# Designing a minibinder against CheW

The target is the chemotaxis protein CheW from Myxococcia.

Target sequence: MSAFRQLCSFRVGDHLFGLDIERVQEILLPPPLTRVPGAPPEVAGLLNLRGQIVPAIDLRRRLDLPDGTAPADAPHVVLRGDDGAVSLRVDAIGDIIPFEQSDLAPLPDNLRGPLRSLLLGVHALPDRLLLVLSADAVVDGLAPTSSASASPSFPVISQESR

Starting binder: GFKYFGPSPNVILLELESKEEAKEYVRRLEEYKDEFPGVQMRILSVNGRTYLIIVINDPSKAERARELLDEIEEELKEERQ

Predicted complex (target, then binder):
Amino acid sequence: MSAFRQLCSFRVGDHLFGLDIERVQEILLPPPLTRVPGAPPEVAGLLNLRGQIVPAIDLRRRLDLPDGTAPADAPHVVLRGDDGAVSLRVDAIGDIIPFEQSDLAPLPDNLRGPLRSLLLGVHALPDRLLLVLSADAVVDGLAPTSSASASPSFPVISQESR
Amino acid sequence: GFKYFGPSPNVILLELESKEEAKEYVRRLEEYKDEFPGVQMRILSVNGRTYLIIVINDPSKAERARELLDEIEEELKEERQ
């Protein structure tokens, strides 16, 4: 495991999360979303990022957190992926937080559900607990990044023998 | 199989058994790339379920795309028997 030294932090519900900032491509103000009819609730929609279709994940629902209303101006954290970017809709963007691997503490025994499988651990801050997400686990199962041109007829699925 | 919902005919969602099956659909659709200029496909796994999202740039081609996906589904069923 490579050590990461900075976390991009953000809030969903009552929780402060962070993930490796090197996995963050960019932050978006609320982008227009296209609905994906029939998609599970975790899929907030699709966004068009400079010509590429990026799936948007509603992180509250991906984490199975209590129901709540995402703000109308909810920002997105766009993550790099081998198969193209994936966007996380969150409630608010927080600070960049310095972090060392030795700061990562085990999950509390009282965490339940998808939170346990999606977290690498926790990090104690002076006034709250930061939950450290695995970017890979959150976006689970992305196929390898296509190396196709910016506007292909079909994206090329790379890295798998085809 | 396939799930087509609502009034977004140029966005097609397939719920599939595995990432490998989704990759196979993508591979077969690549053979028809000239029919669907600008089409984009994304494989997404959420809570242990696999989805293939297909965005047809030209909505008038959505019916042809659905017909092709039905053909691919039949081919894959025959190969599994």

Every structure and effect described here comes from a computer prediction of the complex, not from measurement.

## G6V + R27Q + R42Y + G48M

On binder strand 3, Arg42 hydrogen-bonds to the backbone of target Ile53, Asp83, Gly84 and Ala85. The two glycines only graze CheW, and Arg27 has no lasting contact. What happens when all four change?

Predicted affinity falls steeply, and no reliable pose emerges. Tyrosine cannot reproduce arginine's spread of hydrogen bonds, a likely cause, although the other mutations may contribute.

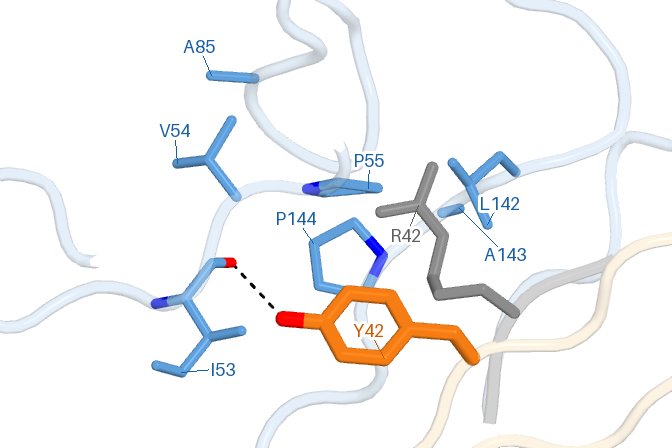
R42Y near target Ile53, Pro55 and Ala85, with the old side chain gray, the new one orange and target residues blue. These views use one predicted model apiece and draw its polar contacts as dashes; the discussion ignores those that don't recur across predictions.

## V11D + E30M + P37T + V39Q

Binder Val11, on strand 2, rests against target Val36. The binder's Glu30 brushes target Ile157, while its loop residues Pro37 and Val39 have no regular partner. How does this set fare?

It is predicted to be severely damaging, with no dependable placement for the binder. Putting a charged aspartate against a hydrophobic surface is plausibly part of the cost.

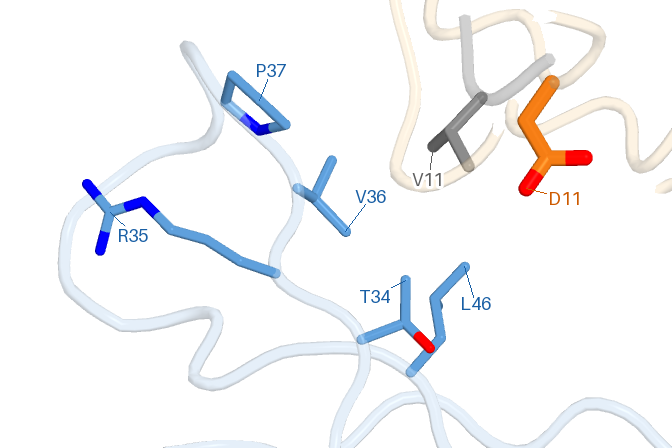
V11D beside target Val36, Pro37 and Leu46.

## K23R + V46L

Binder Lys23, on helix 1, makes no consistent contact, and Val46, on strand 3, lies against target Glu42. What do two conservative mutations do?

Predicted affinity rises, and this variant becomes the incumbent. The pose shifts, binder Leu46 meets target Ile57 and Arg62, and binder Ser45 loses its backbone hydrogen bond to target Asp140. Since Arg23 finds no partner here, leucine's longer hydrophobic reach is the likelier explanation.

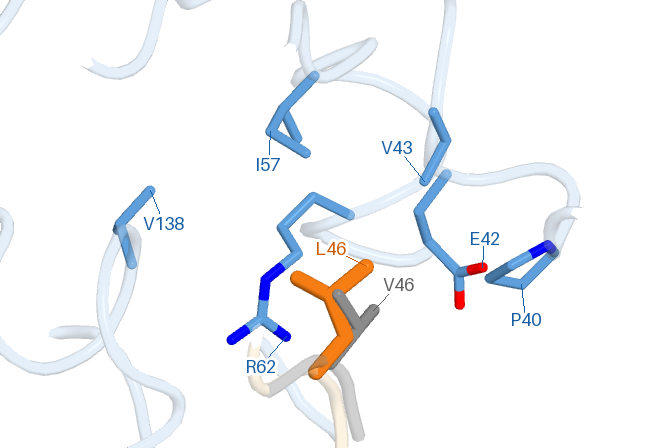
V46L among target Glu42, Ile57 and Arg62.

## G6L + P7Y

On binder strand 1, Gly6 skims target Thr34 and Pro7 has no stable contact. What comes of larger side chains here?

The pair is predicted to be damaging. In a shifted pose, Tyr7 lies against target Pro37 and Gly38, while Leu6 finds nothing. The added contact does not explain the loss; replacing glycine and proline may alter the strand's shape.

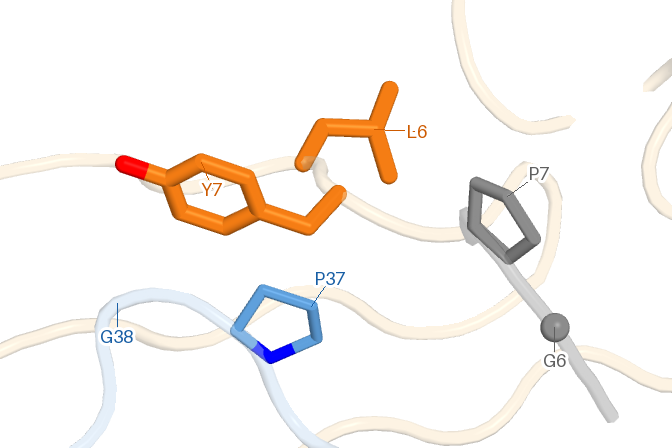
G6L + P7Y near target Pro37 and Gly38, with the old binder overlaid on the new pose.

## V11I + E30N + A62M + K77R

In the incumbent, Val11 touches target Val36, Pro37 and Leu46. The other three positions sit on binder helices without steady contacts. Which way does the prediction move?

This variant is predicted to be advantageous, and all four mutations carry forward. Ile11 keeps target Val36 and Leu46, and binder Pro9 settles against target Pro37 as the pose adjusts. Isoleucine may suit this hydrophobic patch better, but its effect is not isolated.

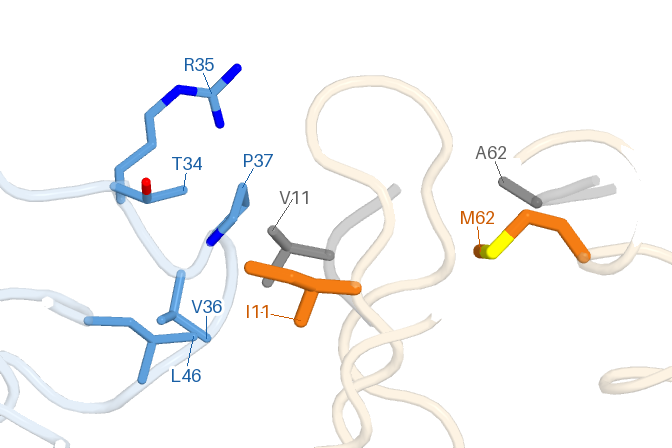
V11I + A62M, shown with target Val36, Pro37 and Leu46.

## R42H + L46W

Binder Arg42 bonds to the backbone of target Ile53, Gly84 and Ala85, and binder Leu46 leans on target Arg62. What if both strand 3 positions carry rings?

Predicted affinity falls sharply, leaving no trustworthy pose. Histidine probably lacks the reach for those bonds, and tryptophan may crowd the site that leucine occupies.

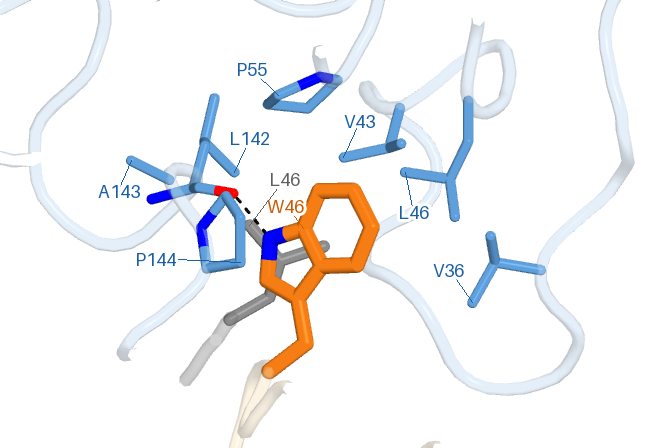
L46W, shown with target Val43, Leu46 and Pro55.

## S8G + R42L + I54V

Binder Ser8, in a loop, grazes target Arg35, and Ile54, on strand 4, has no regular contact. What follows when they change along with the backbone-bonding Arg42?

The result is predicted to be very damaging. The binder adopts a different pose, with Leu42 against target Pro144 and the other two unengaged. Leucine's side chain cannot donate hydrogen bonds, so an anchor has probably gone.

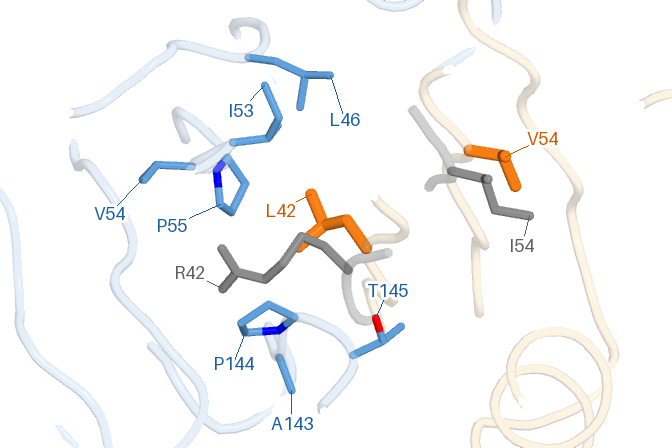
R42L + I54V, shown with target Ile53, Pro55 and Pro144.

## P7L + N30E + L46K + N57P

Of these binder residues, only Leu46 consistently touches CheW, at target Arg62. How does the complex respond to all four mutations?

Predicted affinity falls a long way, and the pose becomes uncertain. Lysine could be repelled by the target's arginine, while the new proline could distort a binder loop.

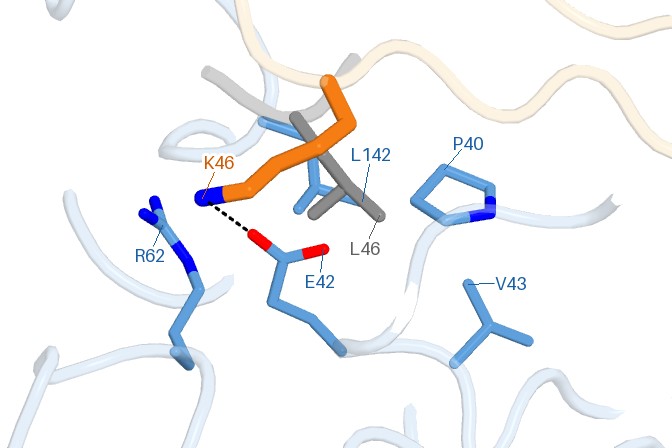
L46K near target Glu42, Val43 and Arg62.

## E20R + Q40H + R42N + I43M

On binder strand 3, Gln40 hydrogen-bonds to the backbone of target Gly51 and Ile53, alongside the bonds from Arg42. Binder Glu20 and Ile43 lack steady partners. Can other polar side chains fill the bonding roles?

The variant is predicted to be damaging. In the shifted pose, His40 touches target Ile53 and Asn42 touches target Pro55, while Met43 only skims the target's tail. The hydrogen bonds from both positions are gone, suggesting that length and geometry matter as well as polarity.

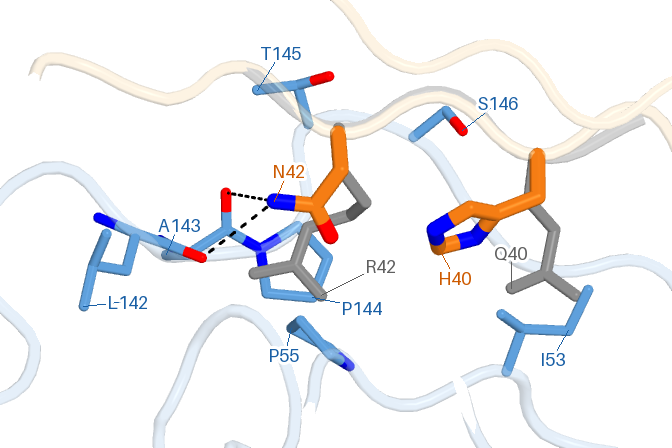
Q40H + R42N near target Ile53 and Pro55, with the old binder overlaid on the new pose.

## K3Y + P9R + N30H + N57H

The binder's loop residue Pro9 rests on target Thr34 and Pro37, and its Lys3 brushes target Pro37 and Gly38. Neither asparagine has a lasting contact. What does replacing them all bring?

It brings a large fall in predicted affinity. The pose moves, Tyr3 grazes target Asn48, and Arg9 and the histidines hold nothing. Lost packing at position 9 may contribute, but the contacts alone do not establish a cause.

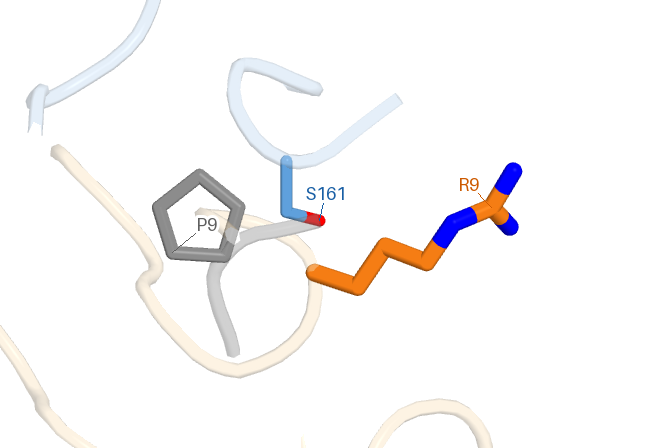
P9R and target Ser161, with the old binder overlaid on the new pose.

## F5L + P7I + P9E

Binder Phe5 and Pro7, on strand 1, have no firm contacts in the incumbent, whereas Pro9 meets target Thr34 and Pro37. What happens when all three are exchanged?

Predicted affinity rises, making this the new incumbent. Glu9 has no partner, but the pose shifts so that binder Ser8 and Ile11 press on target Pro37, which Leu5 and Ile7 also brush. Pro9 is therefore dispensable in this setting, perhaps because its neighbours take over the packing.

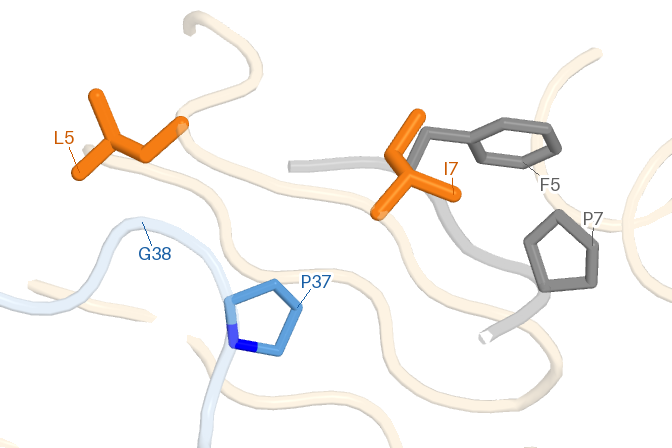
F5L + P7I near target Pro37 and Gly38, with the old binder overlaid on the new pose.

## I11V + N30S + R42L

Binder Ile11 now touches target Pro37, Asn30 is unengaged, and Arg42 bonds to the backbone of target Ile53, Asp83, Gly84 and Ala85. How does leucine at 42 fare in this company?

The combination is predicted to be damaging. Val11 keeps its contact, Ser30 grazes target Ser153, and Leu42 meets target Pro55 and Phe154. The shifted binder gains contacts along the target's tail but loses the incumbent's salt bridges from Lys19 and Arg23 to target Asp83, as well as Leu44's contact with target Ile57. The gains apparently cannot repay these losses and the missing arginine bonds.

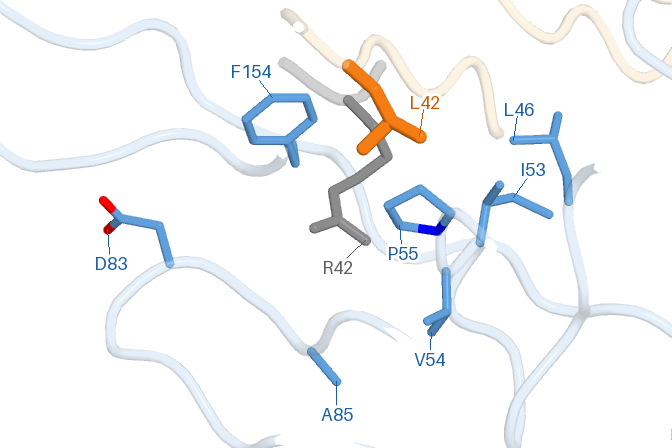
R42L among target Pro55, Asp83 and Phe154.

## L5F + G6Q + L29A

Binder Leu5 and Gly6 lightly touch target Pro37 and Gly38, while Leu29, on helix 1, has no steady contact. How much do such peripheral positions matter?

Together the mutations are predicted to be highly damaging. None of the new residues engages CheW. Binder Ile7 gains target Val36 as the pose shifts, but Leu13 loses it, and Ser8 and Ile11 leave target Pro37. The effect may be indirect, through strand shape or the binder's internal packing.

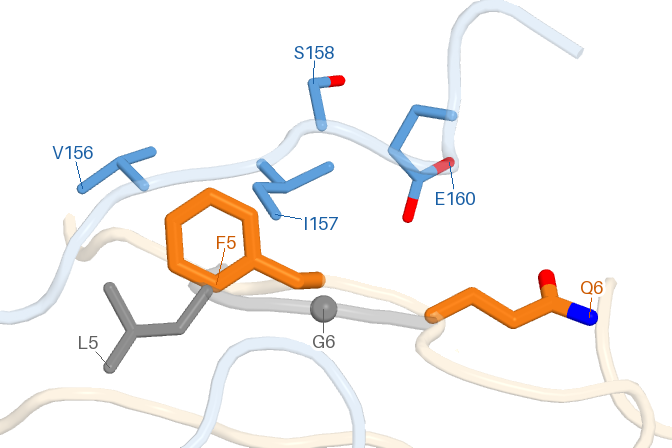
L5F + G6Q near target Val156, Ile157 and Glu160, with the old binder overlaid on the new pose.

## I11M + R23E + P37A + Y51V

Binder Ile11 sits on target Pro37, Arg23 pairs with target Asp83, and Tyr51, on strand 4, lies against target Pro40. The binder's own Pro37 has no partner. What is the effect of changing all four?

Predicted affinity falls heavily, with no convincing pose. Charge reversal near the aspartate and loss of the tyrosine's broad ring are both plausible causes.

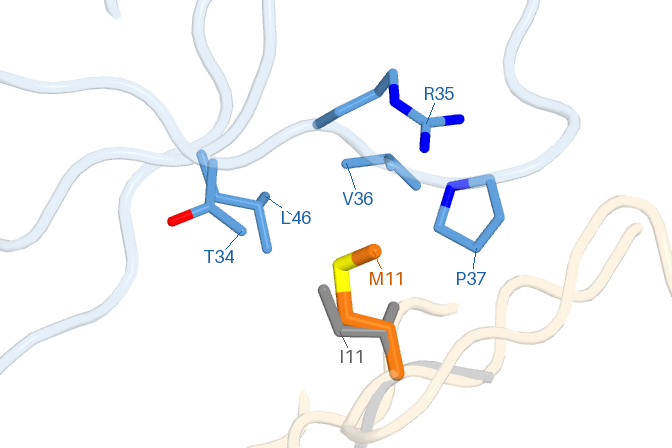
I11M near target Val36, Pro37 and Leu46, with the variant overlaid on the earlier pose.

## L13I + I43R

On binder strand 2, Leu13 contacts target Val36, Gly38 and Ala39, while Ile43, on strand 3, has no regular contact. What do an isomer and a new charge do?

They are predicted to be tolerated, with little change, so the incumbent stays. Ile13 retains target Val36 and Ala39, although binder Ile11 leaves target Pro37. Arg43 forms a salt bridge with target Asp83 as binder Lys19 and Arg23 lose theirs, so one source of positive charge may be standing in for another.

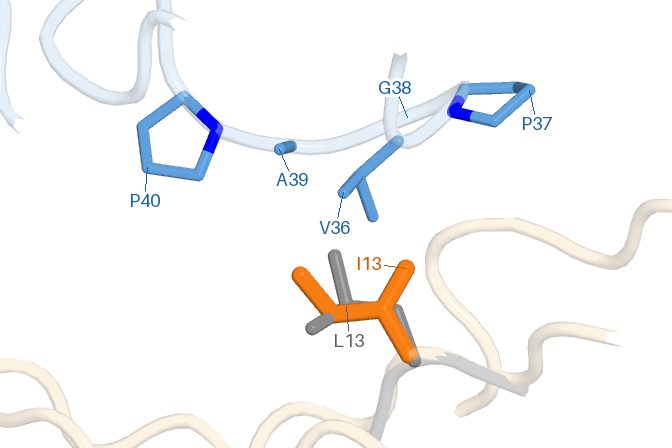
L13I beside target Val36, Gly38 and Ala39.

## R23E + R42M + T50P

Binder Arg23 pairs with target Asp83, Arg42 holds the target backbone, and Thr50, on strand 4, has no steady contact. Where do these three mutations lead?

They are predicted to be strongly damaging. Met42 touches target Leu46, Ile53, Pro55 and Pro144 without the old hydrogen bonds. Although the shifted pose adds some contacts, both salt bridges to target Asp83 disappear, along with packing by binder Ile11 and Leu44. Lost bonds, charge repulsion and a proline within a strand could all contribute.

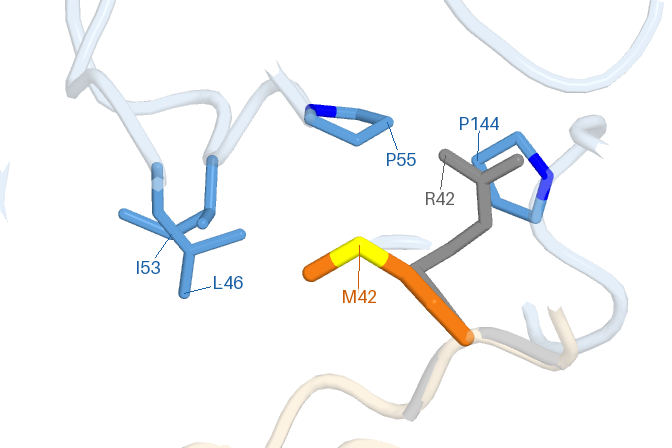
R42M among target Leu46, Ile53, Pro55 and Pro144, with the old binder overlaid on the new pose.

## What does CheW want from a binder?

The best design combines K23R + V46L, V11I + E30N + A62M + K77R and F5L + P7I + P9E. Its interface is confidently modelled, and its predicted affinity is far above that of the start.

Final binder: GFKYLGISENIILLELESKEEAREYVRRLNEYKDEFPGVQMRILSLNGRTYLIIVINDPSKMERARELLDEIEEELREERQ

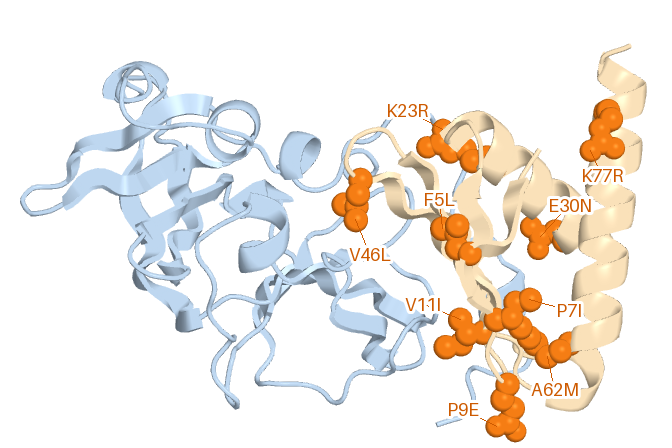
The final complex, with the target pale blue, the binder pale orange and side chains that differ from the start as orange spheres.

The predictions favor a binder whose strand 3 hydrogen-bonds to the target backbone: Arg42 to target Ile53 and Asp83 through Ala85, Gln40 to target Gly51 and Ile53, and the Ser45 backbone to target Asp140. Every variant lacking Arg42 fares worse, although each also carries other mutations.

Around these bonds, they favor hydrophobic packing. Binder Leu44 and Leu46 meet target Ile57, aliphatic side chains at binder positions 11 and 13 cover the target loop from Val36 to Ala39, and binder Tyr51 rests on target Pro40. Positive charge near target Asp83 also appears useful, whether from binder Lys19 and Arg23 or from Arg43.

On the evidence of these combined mutations, the predictions argue against replacing binder Arg42 or Gly6, placing acidic residues at 11 or 23, and putting lysine or tryptophan at 46. They favor preserving the backbone hydrogen bonds over trading them for extra packing.